Mutating an antibody Fv against BolA

The target is the DNA-binding transcriptional regulator BolA from Escherichia coli: MMIRERIEEKLRAAFQPVFLEVVDESYRHNVPAGSESHFKVVLVSDRFTGERFLNRHRMIYSTLAEELSTTVHALALHTYTIKEWEGLQDTVFASPPCRGAGSIA

The starting Fv, numbered sequentially along each chain, is: VH: EVQLVQSGAEVKKPGASVKVSCKASGYTFTNYDIHWVRQAPGQGLEWIGYISPIYDKATYRRKFQGRVTMTADTSTSTVYMELSSLRSEDTAVYYCARERKLFSPDESFAYWGQGTLVTVSS VL: DVQVTQSPSSLSASVGDRVTITCRSSQSLDFFGLFDALSWYLHKPGKAPQLLIYEASNLESGVPDRFSGSGSGTDFTLTISSLQPEDFATYYCQQYLDDPLTFGQGTKVEIK

All structures and binding changes here are computed, not measured, and reflect how a structure prediction model judges each variant's interface.

1. Problem: What does heavy-chain F103M, in CDR-H3, do to the starting design? Solution: Predicted affinity is about the same, and the starting design stays. Methionine lies against target F53, Y80, E84 and L88, just as phenylalanine does. A flexible hydrophobic side chain can apparently stand in for the ring on this largely nonpolar patch.

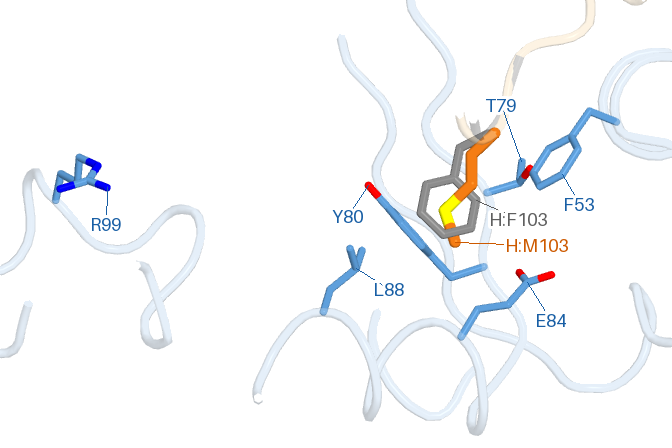
Heavy-chain F103M, with the old side chain gray, the new one orange, and target residues including F53, Y80, E84 and L88 blue. Throughout, dashed lines are the polar contacts of just the one model drawn; some don't hold up in repeat predictions, and the text doesn't count them.

2. Problem: How does the neighboring mutation, heavy-chain S104Y, fare? Solution: Predicted affinity hardly moves, so serine is retained. Either residue only grazes target F53, which suggests that the larger ring finds little to hold. Elsewhere, some packing is gained while hydrogen bonds to target R52 and L54 disappear.

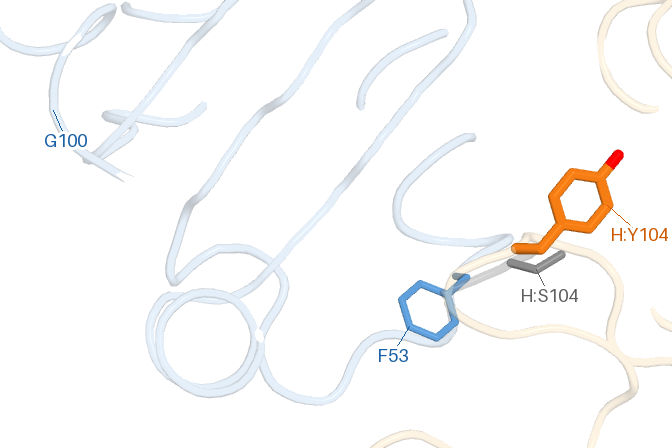
Heavy-chain S104Y with target F53 and G100.

3. Problem: What follows from pairing heavy-chain I54Q in CDR-H2 with light-chain D99N in CDR-L3? Solution: The pair leaves predicted affinity essentially unchanged and is not kept. Glutamine preserves isoleucine's contact with target K83 but loses E84. Asparagine replaces aspartate's salt bridge to target R52 with a hydrogen bond, so that charge seems dispensable in this combination.

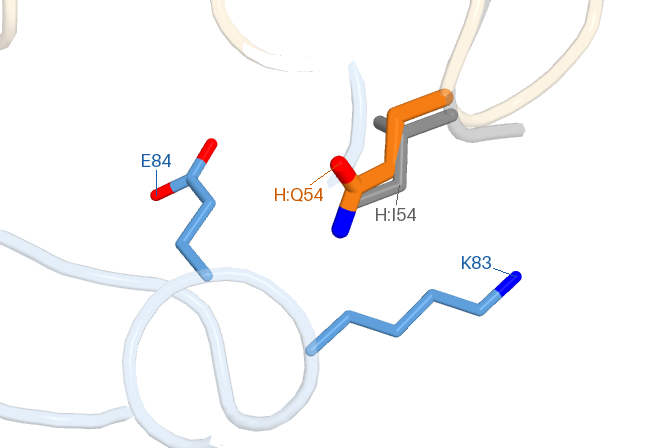
Heavy-chain I54Q with target K83 and E84.

4. Problem: What if heavy-chain F103E accompanies light-chain G33I in CDR-L1? Solution: Predicted affinity is again similar, and neither mutation is carried forward. Glutamate still rests against target F53 and Y80, giving up E84 and L88 while hydrogen bonding to H78 and Y80. These polar contacts may offset the lost packing. Light-chain position 33 has no consistent target contact with either residue.

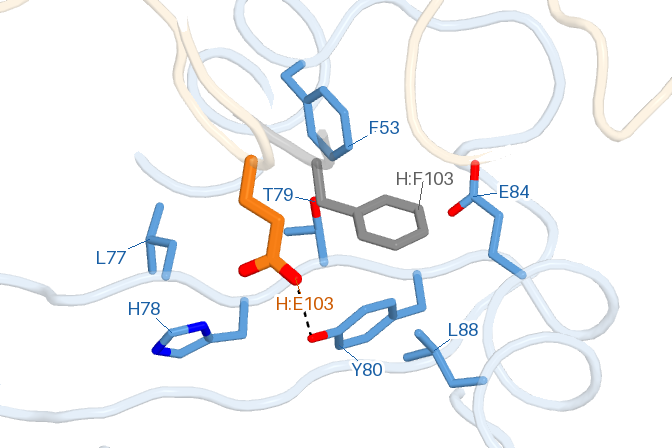
Heavy-chain F103E with target F53, H78, Y80, E84 and L88.

5. Problem: Does heavy-chain Y55N, in CDR-H2, change anything? Solution: Predicted affinity is higher, making this the best design so far. Tyrosine touches target T49 and hydrogen bonds to T81. Asparagine leaves T49, settles against T81 and hydrogen bonds to both T81 and E84, so its compact amide plausibly suits this polar spot. Nearby, heavy-chain Y50 gains a hydrogen bond to the backbone of target R52.

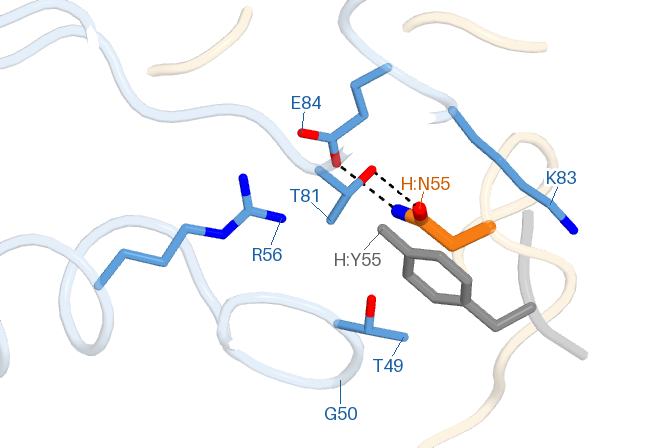
Heavy-chain Y55N with target T49, T81, K83 and E84.

6. Problem: With heavy-chain N55 in place, what comes of heavy-chain I54Y/F103Q? Solution: This design has lower predicted affinity and is set aside. Isoleucine contacts target K83 and E84, whereas tyrosine reaches on to G87 and L88. Glutamine keeps target F53, touches H78 and hydrogen bonds to T79, but abandons phenylalanine's packing with Y80, E84 and L88. The new polar contacts may not repay the cost of shedding water, though either mutation could be responsible.

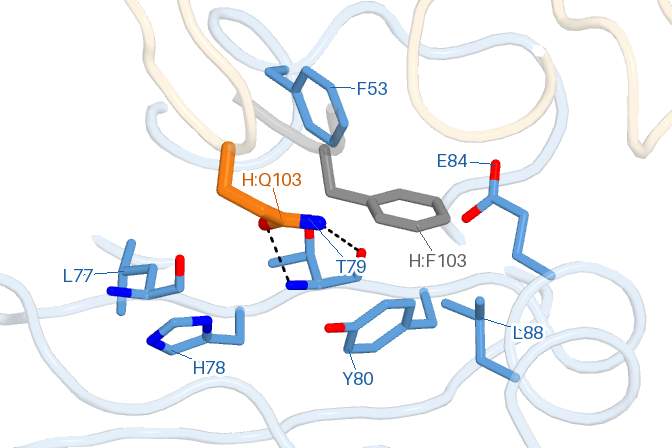
Heavy-chain F103Q with target F53, H78, T79, Y80, E84 and L88.

7. Problem: How does CDR-L1 respond to light-chain F31E? Solution: Predicted affinity is lower, so phenylalanine stays. Its ring lies against target L54, H57 and R58. Glutamate trades H57 for Y61 and forms no salt bridge with R58, while light-chain F35 and Y96 lose contact with target L54. This face of the target helix seems to prefer aromatic packing, despite its arginine.

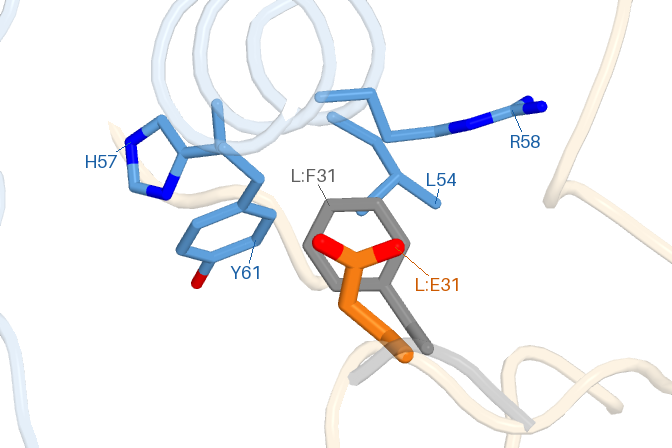
Light-chain F31E with target L54, H57, R58 and Y61.

8. Problem: What happens with heavy-chain N55Y/E107D, which restores a tyrosine and shortens an acid in CDR-H3? Solution: Predicted affinity comes out lower, and both mutations are dropped. Tyrosine retains asparagine's hydrogen bonds to target T81 and E84. Aspartate keeps the salt bridge to target R52 but loses glutamate's packing against F53 and its hydrogen bond to that backbone. Shorter reach may matter, but the design also undoes an earlier gain, so the causes cannot be separated.

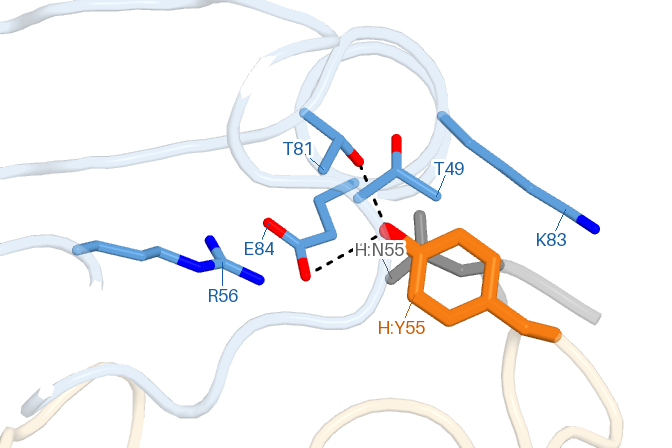
Heavy-chain N55Y with target T81, K83 and E84.

9. Problem: What is the effect of light-chain L97F/L101Y in CDR-L3? Solution: The result is lower predicted affinity, and the leucines remain. Phenylalanine packs against target R58 instead of L54, and its backbone no longer bonds to R52. Tyrosine hydrogen bonds to target R52 where leucine simply rests against it. That arginine gains heavy-chain D33 and H35 as partners, while heavy-chain Y50 loses its bonds to the target backbone. Together, the rings may rearrange this site unfavorably.

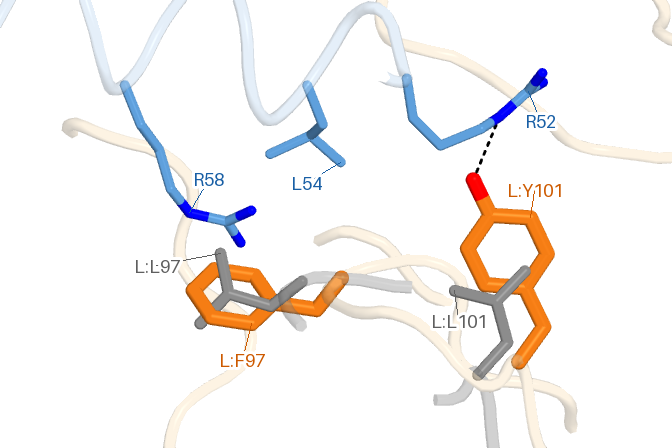
Light-chain L97F/L101Y with target R52, L54 and R58.

10. Problem: Where does heavy-chain P105E, in CDR-H3, leave the design? Solution: Predicted affinity holds roughly level, and proline is retained. Glutamate preserves the packing against target L54 and H57 and adds a hydrogen bond to H57. Light-chain L97 and L101 lose packing contacts, which may cancel any benefit.

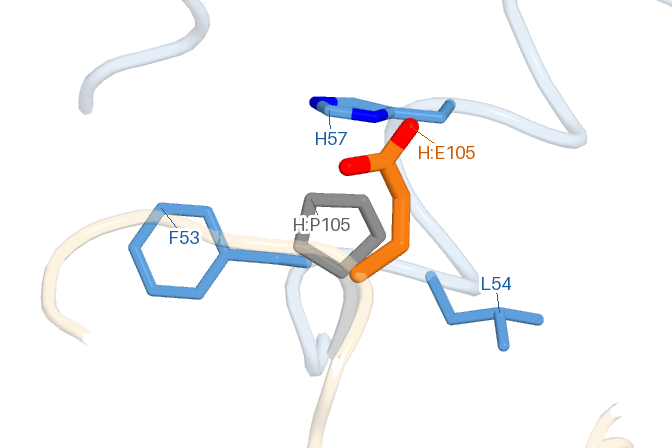
Heavy-chain P105E with target F53, L54 and H57.

11. Problem: What does heavy-chain E107L do? Solution: Predicted affinity is far lower, and the mutation is discarded. Glutamate forms a salt bridge with target R52, hydrogen bonds to the backbone of F53 and packs against both. A leucine side chain can make neither polar interaction, a likely reason for the drop. The model cannot place this complex reliably, so its new contacts are unknown.

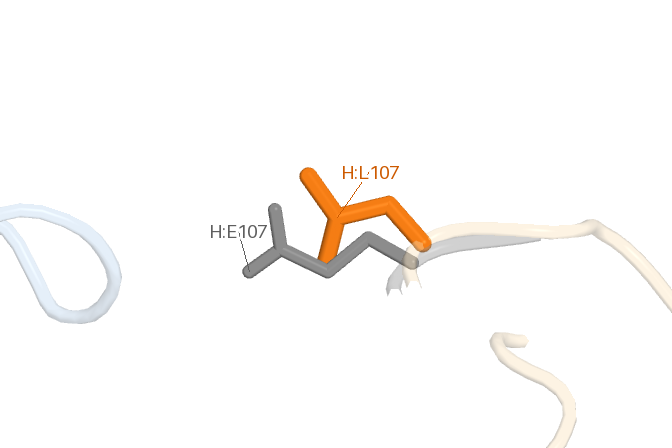
Heavy-chain E107L, with the previous binder overlaid on the new pose.

12. Problem: How does heavy-chain D33I/F103Y, spanning CDR-H1 and CDR-H3, compare with the best design so far? Solution: Its predicted affinity is lower, so neither mutation is kept. Aspartate only brushes target F53, and isoleucine finds no lasting contact. Tyrosine keeps target F53, Y80 and E84 but loses L88. Its hydroxyl may fit poorly, although the pairing leaves the cause open.

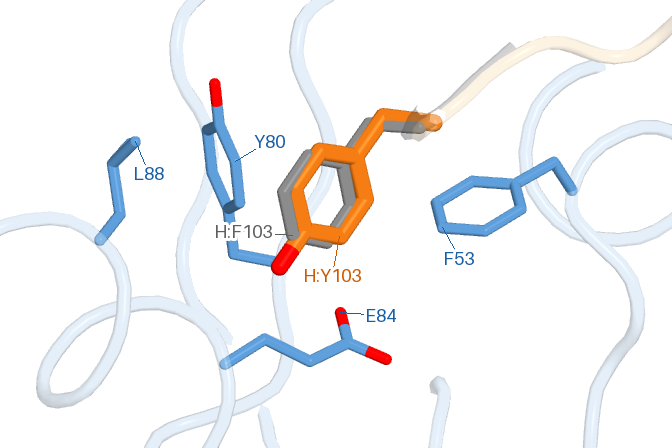
Heavy-chain F103Y with target F53, Y80, E84 and L88.

13. Problem: What results from heavy-chain N55E together with light-chain L97D? Solution: Predicted affinity is higher, and both enter the best design so far. Glutamate keeps the hydrogen bond to target T81 and adds packing against K83, though it loses the bond to E84 and sits near that like charge. Aspartate gives up leucine's contacts with target L54 and R52 and forms a salt bridge with R58, as light-chain D98 loses its own. The acids plausibly suit their basic neighbors, but neither can be credited alone.

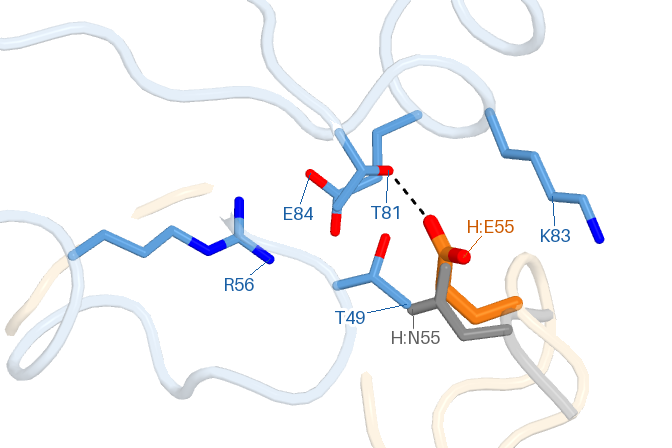
Heavy-chain N55E with target T81, K83 and E84.

14. Problem: On this new background, what does heavy-chain I54E bring? Solution: It brings lower predicted affinity, so isoleucine stays. Both side chains lie against target K83 and E84, and the contacts do not explain the difference. One possibility is that another acid near heavy-chain E55 and target E84 concentrates too much negative charge.

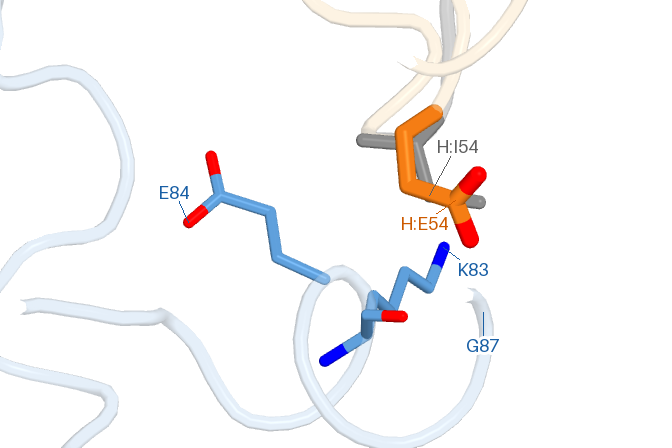
Heavy-chain I54E with target K83, E84 and G87.

15. Problem: What about heavy-chain D33F in CDR-H1? Solution: Predicted affinity is slightly higher, and this becomes the best design so far. Aspartate has no stable target contact here, whereas phenylalanine reaches target F53. With the other contacts unchanged, packing between the rings is a reasonable explanation for the small gain.

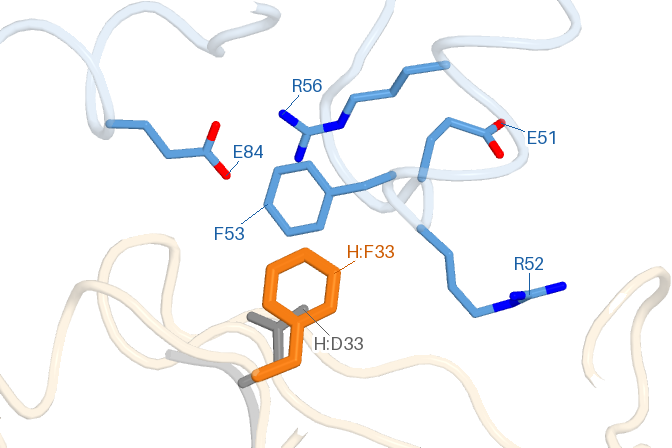
Heavy-chain D33F with target R52, F53 and R56.

16. Problem: How does light-chain D98L, in CDR-L3, turn out? Solution: Predicted affinity is lower, and aspartate is kept. Aspartate only skims target R52, and leucine only skims R52 and R58, so direct contacts explain little. The cost may be indirect, since heavy-chain F33 shifts from target F53 to R52 and heavy-chain F103 loses target E84.

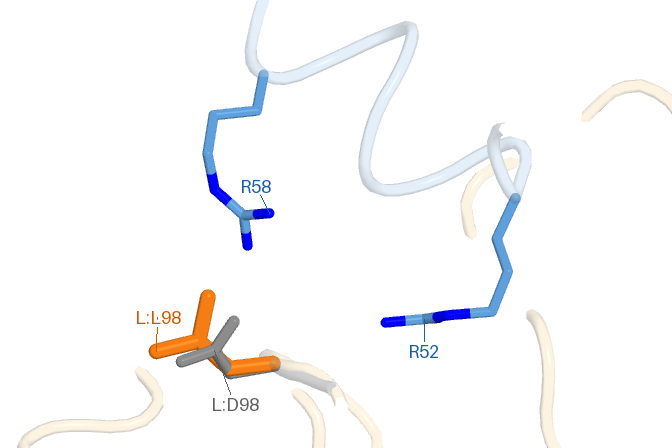
Light-chain D98L with target R52 and R58.

The best design overall is design 15, carrying heavy-chain D33F/Y55E and light-chain L97D. Its predicted affinity is far higher than that of the starting design, and its interface is modelled with confidence.

Its sequence is: VH: EVQLVQSGAEVKKPGASVKVSCKASGYTFTNYFIHWVRQAPGQGLEWIGYISPIEDKATYRRKFQGRVTMTADTSTSTVYMELSSLRSEDTAVYYCARERKLFSPDESFAYWGQGTLVTVSS VL: DVQVTQSPSSLSASVGDRVTITCRSSQSLDFFGLFDALSWYLHKPGKAPQLLIYEASNLESGVPDRFSGSGSGTDFTLTISSLQPEDFATYYCQQYDDDPLTFGQGTKVEIK

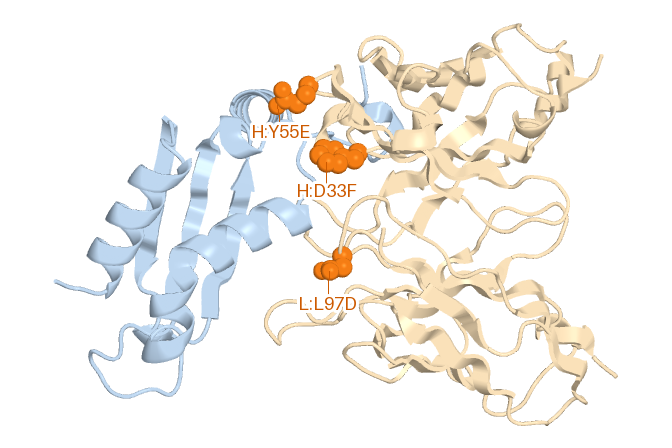
The whole final complex, with the target pale blue, the binder pale orange and the side chains that differ from the start as orange spheres.

What, then, does BolA want from a binder? The predictions favor acidic partners for its arginines, surrounded by hydrophobic packing. The clearest case is glutamate at heavy-chain 107, which reaches both target R52 and the backbone of F53 and L54. Heavy-chain Y50 and light-chain D99 and L101 also surround target R52. Light-chain D97 pairs with target R58 and heavy-chain E55 hydrogen bonds to target T81, and these are favored as a pair. Asparagine at heavy-chain 55 is favored over tyrosine on its own.

For packing, the predictions favor phenylalanine at light-chain 31 against target L54, H57 and R58, phenylalanine or methionine at heavy-chain 103 against target F53, Y80 and L88, and, more modestly, phenylalanine at heavy-chain 33 against target F53.

Above all, the predictions argue against leucine at heavy-chain 107. They also disfavor glutamate at light-chain 31 or heavy-chain 54, leucine at light-chain 98, and the combinations light-chain L97F/L101Y and heavy-chain I54Y/F103Q, N55Y/E107D and D33I/F103Y. A nearby positive charge or an extra hydrogen bond is not by itself enough to raise predicted affinity.